The target is an antibiotic biosynthesis monooxygenase from the Terrabacteria group.

Target sequence (possibly a single domain): MTTMFVRHKVNDYGQWKRAYDEVASVRKAKGVTAASVHRDAKDPNTIIITHQFQNLDAAMAFANSEDLKSAMMKAGVSGPPEFWFSEDIERTPY

Starting antibody Fv, numbered sequentially along each chain: VH: QVQLQQPGAELVRPGASVKLSCKASGYGANLAVLNWFKQRPDQGLEWIGRIIMVISSTHYNQKFKDKAILTVDRSSSTAYMQLSSLTSEDSAVYYCTRLRYDDGANKILDYWGQGTSVTVSS VL: DVVMTQTPLSLPVSLGDQASISCRSSQTLVNSNGNTLLHWYLQKPGQSPKLLIYKVSNRESGVPDRFSGSGSGTDFTLKISRVEAEDLGVYFCSQSLQYPYTFGGGTKLEIK

Computed backbone of the complex, before any changes:
Amino acid sequence: MTTMFVRHKVNDYGQWKRAYDEVASVRKAKGVTAASVHRDAKDPNTIIITHQFQNLDAAMAFANSEDLKSAMMKAGVSGPPEFWFSEDIERTPY
Amino acid sequence: QVQLQQPGAELVRPGASVKLSCKASGYGANLAVLNWFKQRPDQGLEWIGRIIMVISSTHYNQKFKDKAILTVDRSSSTAYMQLSSLTSEDSAVYYCTRLRYDDGANKILDYWGQGTSVTVSS
Amino acid sequence: DVVMTQTPLSLPVSLGDQASISCRSSQTLVNSNGNTLLHWYLQKPGQSPKLLIYKVSNRESGVPDRFSGSGSGTDFTLKISRVEAEDLGVYFCSQSLQYPYTFGGGTKLEIK
């Protein structure tokens, strides 16, 4: 399993969140199996997102897709996004 | 929209090393997956390897594992291929090319740099 | 390694002729999603390869409709319905199913 982390700035959280929510079915169709959305504690217009995929190829295909590029532009992403790709090791609920 | 810039030519001595650059520019340049090819008229196009720029992850053709080293400078969005222990067999045009993911994970080499002509002469 | 075999090696034509180029792979090129990862490129003199056709029959954006691809299994064909001067160069088939990615030896389309 692969988790892709994305951090980027947005012009307006409400605008971004509406646009993000509108494309949930596209994320699922592109192989996203789970997602989380976080606002930076210091700058609430900096958003941190996680998307889970079966493998690295699926994550790279999504990250390089025209669908994601178009969605970020439409949602008002205002700076260059940063990406991290990781192998999932464990998840522990307490 | 990713563009790939390569220098036109390199003249090098036998036994030396050369470091070929491929500068990616445009939206998503650091997310690029770049593949390198060697082209000689008598041997066609040979895949050397690929690098995933954002994580510096490489995969090599076994034939080139002791000849080529792929690296990236993410701050300049530039990929490099270092060729070592050069001989006349290394005289070729070297291309970097972008991998496009079509309809999911279908991999297609859709855009090629202009190529660097390497001449190894004694 | 997947071996890609092209025929003919040289294809002399007159402008306006039909042209047909064959490519054979040493194995099927179908991935787990049912897509056939066979592609065609044109390399004009002094230029880098340019993608023409991807996944057997899909024309890349900006490629004229006189170019068509077909085939299945291990046998593939690129056709040019009416050759124009801008079509001259070396045509390659390629596979991206598995490493190492491999190309055919090329077919030179040239004027008689």

All structures and binding effects here are model predictions, and experiments might show otherwise.

## Mutant 1

Changing VH valine 54 to isoleucine and isoleucine 55 to leucine, both in CDR-H2, gives a predicted gain in binding. Position 54 still rests against target Phe83 and Phe85, and position 55 against target Leu56 and Phe85. The extra carbon at 54 may fill this hydrophobic surface better, but the substitutions are not separated here. This mutant becomes the parent sequence.

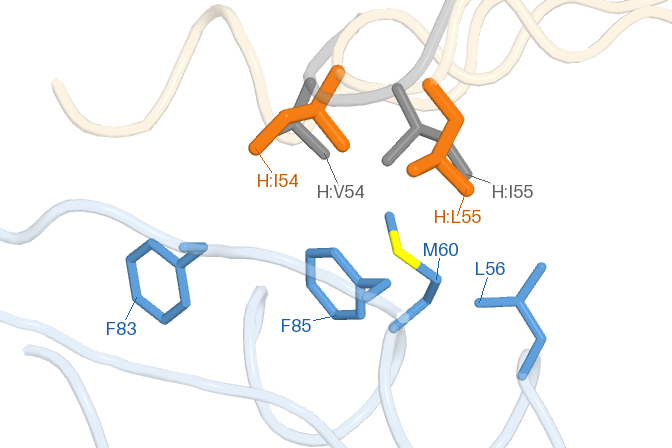
VH valine 54 to isoleucine and isoleucine 55 to leucine near target Leu56, Met60, Phe83 and Phe85, with old side chains gray, new ones orange and target residues blue. In every panel, a dashed line is a polar contact in that particular model; only those that persist from model to model count as bonds in the text.

## Mutant 2

With VH isoleucine 54 changed to leucine, predicted binding is weaker. Either isomer lies against target Phe83 and Phe85, so the contacts do not explain the loss, though isoleucine's branching near the backbone may fit better. Ile54 stays.

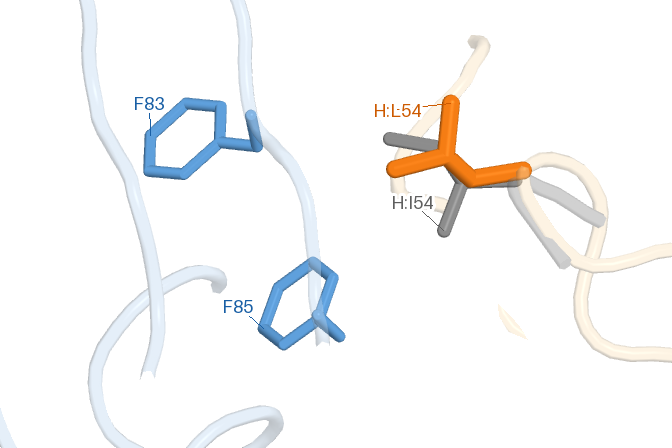
VH isoleucine 54 to leucine, with target Phe83 and Phe85.

## Mutant 3

VH alanine 32 to glutamate, in CDR-H1, is expected to hurt. Ala32 only grazes target Asn64, and Glu32 grazes Asn64 and Lys69 without forming a salt bridge. Elsewhere, VH Tyr27 gains target Pro81, but VH Leu55 loses target Phe85 and VH Arg98 comes near the like-charged target Lys69. These shifts may account for the loss, and Ala32 is kept.

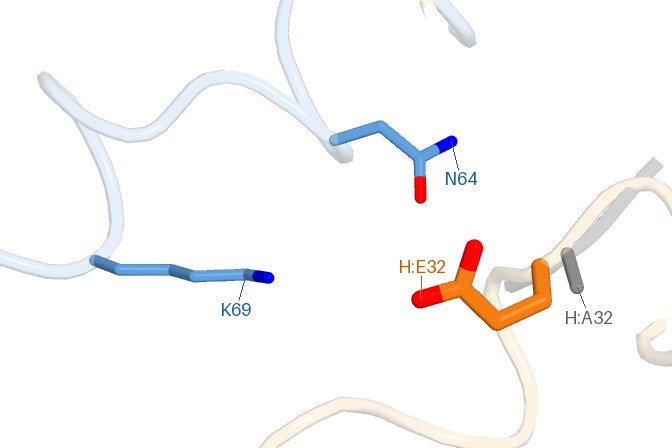
VH alanine 32 to glutamate, with target Asn64 and Lys69.

## Mutant 4

Predicted affinity falls sharply when VH tyrosine 27 is changed to leucine and tyrosine 101 to histidine. In the parent sequence, Tyr27 of CDR-H1 packs against target Lys69, and Tyr101 of CDR-H3 against target Met60 and Ala61. The mutant cannot be placed reliably on the target, so its contacts are unknown. Either large ring, or both, may matter, and both are retained.

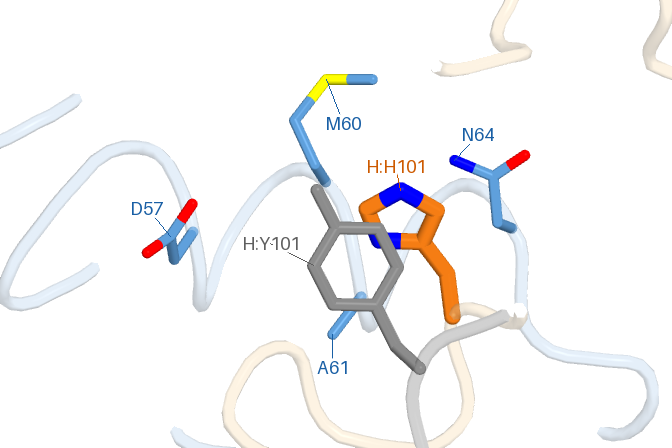
VH tyrosine 101 to histidine, overlaid on the parent's pose, with target Asp57, Met60, Ala61 and Asn64.

## Mutant 5

VH glycine 28 to phenylalanine with asparagine 30 to phenylalanine is computed to be favorable. Neither original CDR-H1 residue has a persistent contact with the target. Phe28 now meets target Met72, Pro81 and Phe83, and Phe30 also meets Phe83. The pair probably buries additional nonpolar surface, although the share of each is unknown. Both enter the parent sequence.

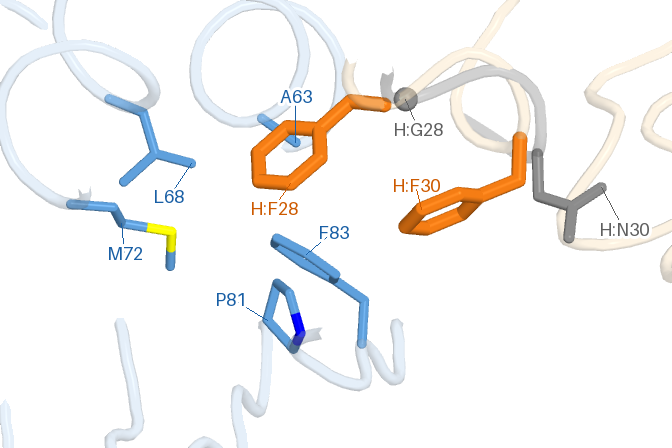
VH glycine 28 and asparagine 30 to phenylalanine, with target Ala63, Leu68, Met72, Pro81 and Phe83.

## Mutant 6

A large predicted loss follows VH tyrosine 27 to serine with leucine 31 to phenylalanine. Ser27 hardly reaches target Lys69, which the tyrosine packed against. Phe31 keeps leucine's contacts with target Ala63, Phe83 and Phe85 and its backbone hydrogen bond to Asn64, but VH Phe28 loses target Pro81 and Phe83. The missing ring at 27, crowding at 31, or both could be responsible. Neither substitution is kept.

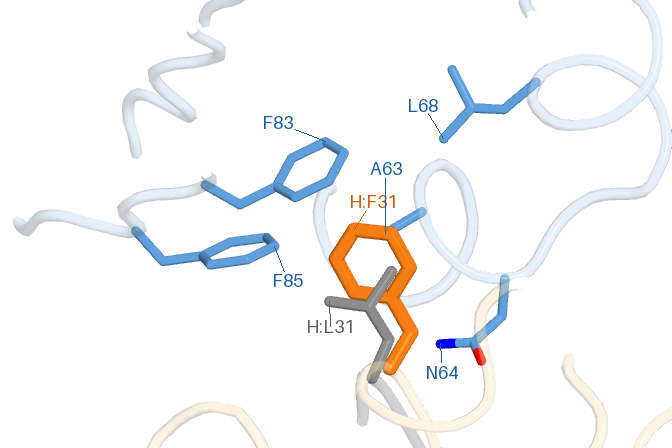
VH leucine 31 to phenylalanine, with target Ala63, Asn64, Leu68, Phe83 and Phe85.

## Mutant 7

VH valine 33 to isoleucine leaves predicted binding about the same. The longer CDR-H1 side chain packs against target Met60, which valine only brushes, but this added contact brings no evident benefit. Val33 remains.

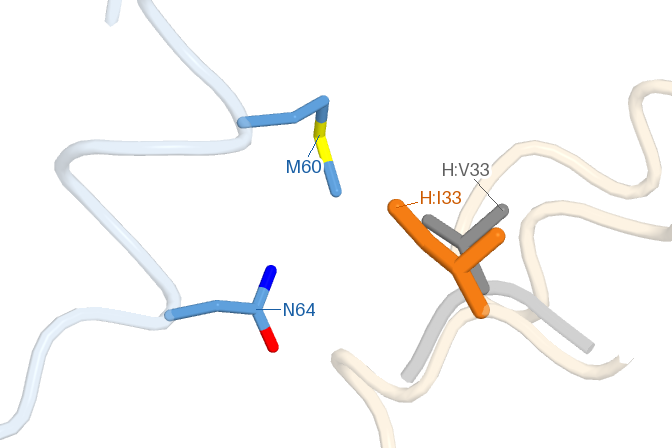
VH valine 33 to isoleucine, with target Met60 and Asn64.

## Mutant 8

Combining VH phenylalanine 28 to serine with alanine 32 to glutamate makes predicted binding much weaker. Ser28 gives up the packing against target Met72, Pro81 and Phe83, leaving a faint touch on Pro81. Glu32, like alanine, just brushes target Asn64. Lost hydrophobic burial plausibly contributes, but Glu32 was already computed to be unfavorable alone. The parent sequence stands.

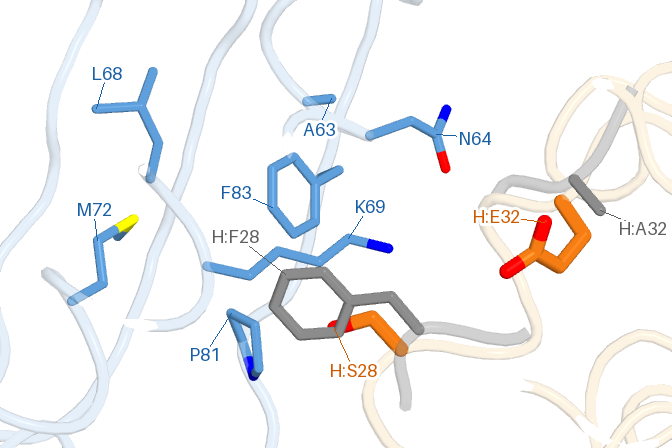
VH phenylalanine 28 to serine and alanine 32 to glutamate, with target Ala63, Asn64, Leu68, Lys69, Met72, Pro81 and Phe83.

## Mutant 9

VH leucine 31 to asparagine with lysine 107 to tyrosine is expected to hurt greatly. No dependable pose emerges. Polar asparagine seems ill suited to leucine's site among target Ala63, Phe83 and Phe85, and tyrosine lacks the charge with which Lys107, in CDR-H3, forms a salt bridge to target Asp57. The two effects cannot be separated, and both substitutions are discarded.

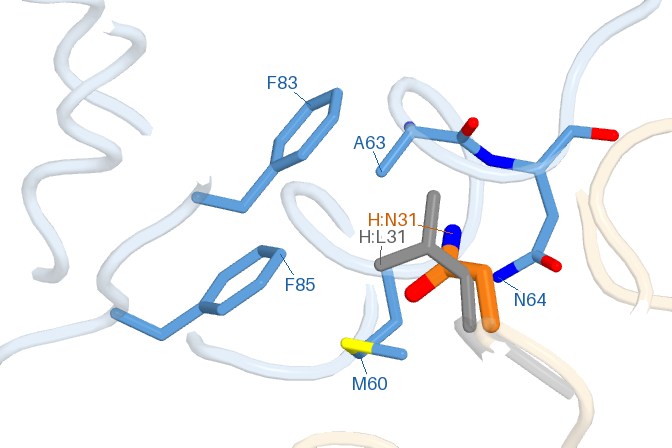
VH leucine 31 to asparagine, overlaid on the parent's pose, with target Met60, Ala63, Asn64, Phe83 and Phe85.

## Mutant 10

Predicted affinity rises on changing VH phenylalanine 28 to leucine. Leu28 keeps target Pro81 and Phe83 and exchanges Met72 for Lys69, whose long aliphatic stem can accept a nonpolar partner. A smaller, still hydrophobic side chain may settle here more easily than a rigid ring. Leu28 joins the parent sequence.

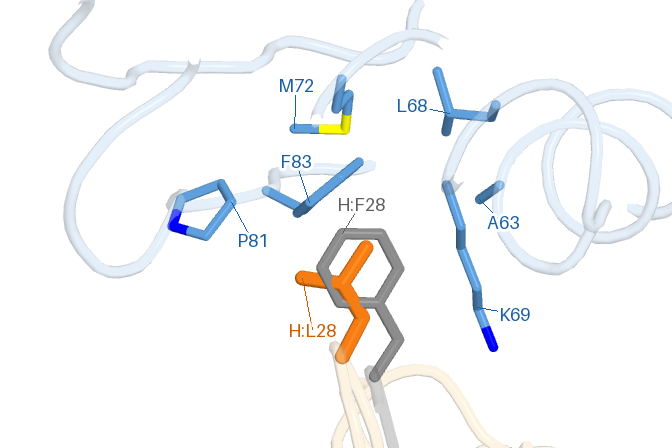
VH phenylalanine 28 to leucine, with target Ala63, Leu68, Lys69, Met72, Pro81 and Phe83.

## Mutant 11

VH leucine 28 to phenylalanine with leucine 31 to methionine is computed to be unfavorable. Phe28 adds target Met72 to the existing contacts, Met31 adds packing against target Met60 and Asn64, and VH Asp103 forms a salt bridge with target Lys30. A broader interface thus brings no predicted advantage. Reversing the previous substitution could explain the result, leaving the effect of Met31 uncertain. Both leucines stay.

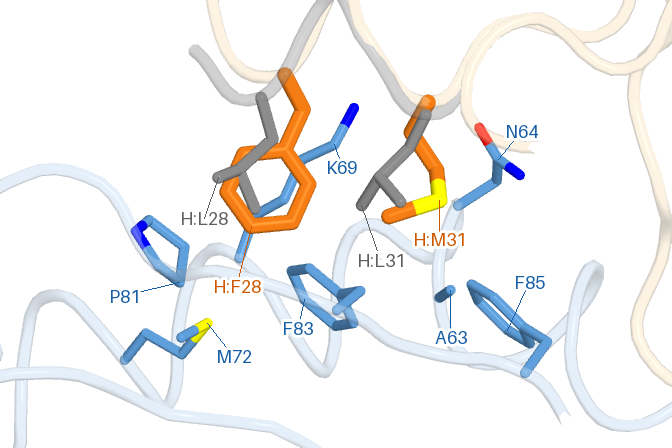
VH leucine 31 to methionine and leucine 28 to phenylalanine, with target Ala63, Asn64, Lys69, Met72, Pro81, Phe83 and Phe85.

## Mutant 12

Changing VH isoleucine 54 to leucine and glycine 104 to leucine produces a predicted loss. Leu54 still meets target Phe83 and Phe85. In CDR-H3, Leu104 loses glycine's marginal contact with target Ala61, while the bridge from VH Asp103 to target Lys30 appears again. The result agrees with Leu54 alone in mutant 2, so Leu104 need not be the cause. Neither is adopted.

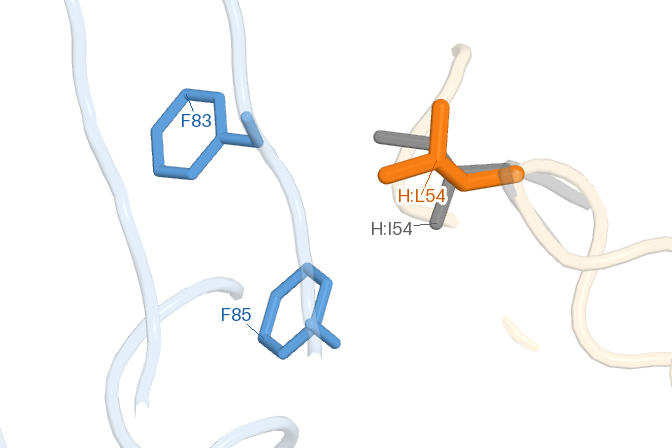
VH isoleucine 54 to leucine, with target Phe83 and Phe85.

## Mutant 13

Predicted affinity is essentially unchanged by VH tyrosine 27 to phenylalanine with glycine 104 to serine. Phe27 retains the tyrosine's packing against target Lys69 and Met73 and adds Met72, suggesting that the hydroxyl is dispensable. Ser104 has no lasting target contact, and VH Asp103 again pairs with target Lys30. The parent sequence is retained.

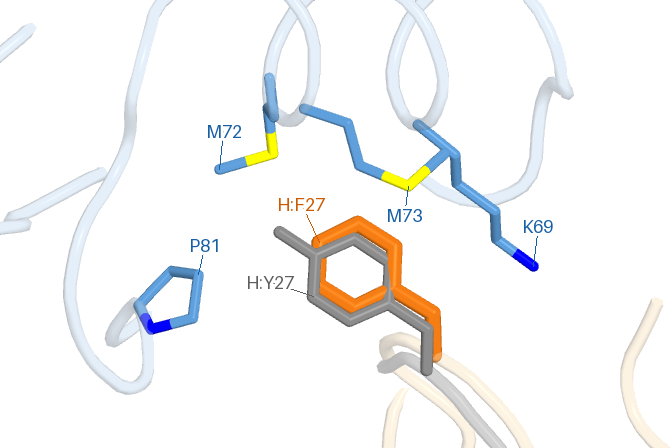
VH tyrosine 27 to phenylalanine, with target Lys69, Met72, Met73 and Pro81.

## Mutant 14

For VH leucine 28 to asparagine with leucine 55 to isoleucine, predicted binding is weaker. Asn28 loses target Lys69 and only skims Pro81 and Phe83, as might be expected of a polar amide on a nonpolar patch. Ile55 keeps target Phe85 but loses Leu56. Either change could contribute, and neither is carried forward.

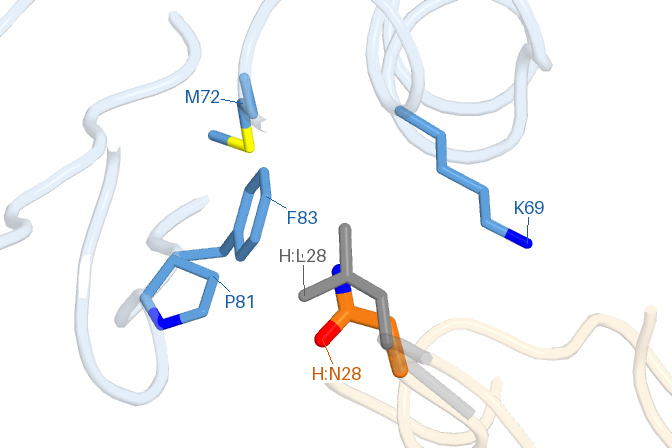
VH leucine 28 to asparagine, with target Lys69, Met72, Pro81 and Phe83.

## Mutant 15

VH glycine 104 to aspartate is computed to be neutral. The light touch on target Ala61 disappears, and Asp104 finds no steady partner. The bridge from VH Asp103 to target Lys30 recurs, again without a net predicted gain. Position 104 appears peripheral, and glycine stays.

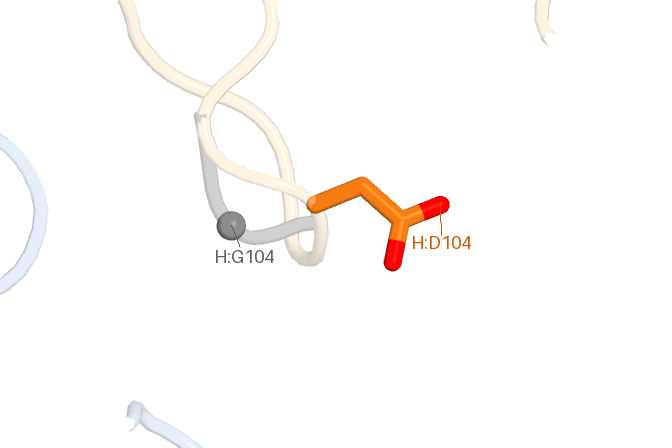
VH glycine 104 to aspartate, with no target residue near enough to be drawn.

## Mutant 16

Predicted affinity falls steeply with VH leucine 55 to valine and lysine 107 to arginine. The shorter Val55 scarcely reaches target Leu56 and Phe85, and Arg107, though still positive, loses the salt bridge to target Asp57. VH Ile54 gains target Met60, apparently without compensating. Reach at 55 and geometry at 107 may both matter. The parent sequence is unchanged.

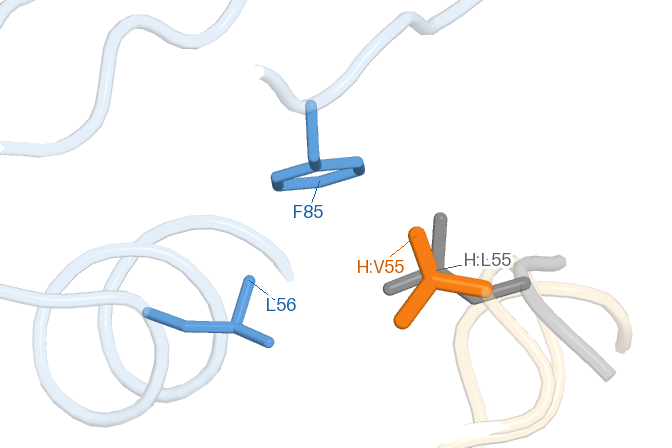
VH leucine 55 to valine, with target Leu56 and Phe85.

## Mutant 17

VH leucine 55 to isoleucine has little effect on predicted binding. Ile55 packs against target Leu56 and Phe85 as leucine does, although VH Ile54 loses target Phe83. This tolerance points to Asn28 as the main liability in mutant 14 and, less directly, to Ile54 as the main benefit in mutant 1. Leu55 is kept.

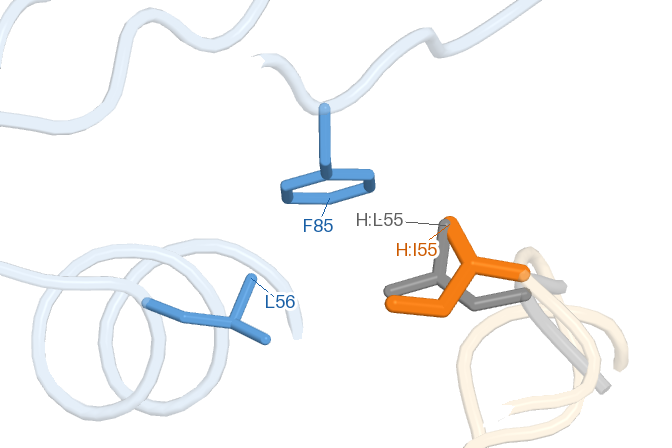
VH leucine 55 to isoleucine, with target Leu56 and Phe85.

## Final design and target preferences

The best design is mutant 10, whose predicted binding is much stronger than that of the starting Fv and whose interface is modelled with confidence. It carries VH glycine 28 to leucine, asparagine 30 to phenylalanine, valine 54 to isoleucine and isoleucine 55 to leucine. VL is unchanged.

Final sequence: VH: QVQLQQPGAELVRPGASVKLSCKASGYLAFLAVLNWFKQRPDQGLEWIGRIIMILSSTHYNQKFKDKAILTVDRSSSTAYMQLSSLTSEDSAVYYCTRLRYDDGANKILDYWGQGTSVTVSS VL: DVVMTQTPLSLPVSLGDQASISCRSSQTLVNSNGNTLLHWYLQKPGQSPKLLIYKVSNRESGVPDRFSGSGSGTDFTLKISRVEAEDLGVYFCSQSLQYPYTFGGGTKLEIK

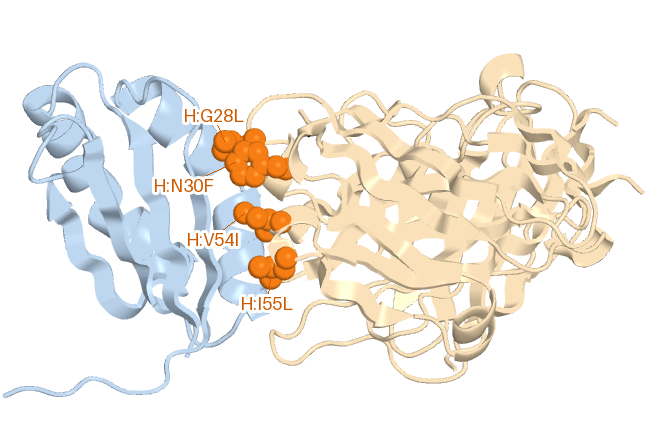
The whole final complex, with the target pale blue, the binder pale orange and side chains that differ from the start as orange spheres.

The predictions favor hydrophobic coverage of the target's strand residues Phe83 and Phe85 and the neighboring helices, all supplied by VH. In CDR-H1, they favor an aromatic ring at 27 against target Lys69 and Met73, leucine at 28 against Lys69, Pro81 and Phe83, and leucine at 31 against Ala63, Phe83 and Phe85, with a backbone hydrogen bond to Asn64. Phe30 also covers target Phe83, though it is never tested alone. In CDR-H2, Ile52 rests on target Met60, isoleucine is preferred at 54, and either leucine or isoleucine serves at 55. In CDR-H3, the favored designs keep Tyr101 against target Met60 and Ala61, and Lys107 paired with Asp57.

The predictions disfavor leucine at VH 54, glutamate at 32 and polar residues at 28. Nonaromatic residues at 27, valine at 55 and replacements at 31, 101 or 107 also warrant caution, although each appears only alongside another substitution. The changes tried at VH 33 and 104 offer no predicted gain, and added contacts alone do not reliably strengthen predicted binding.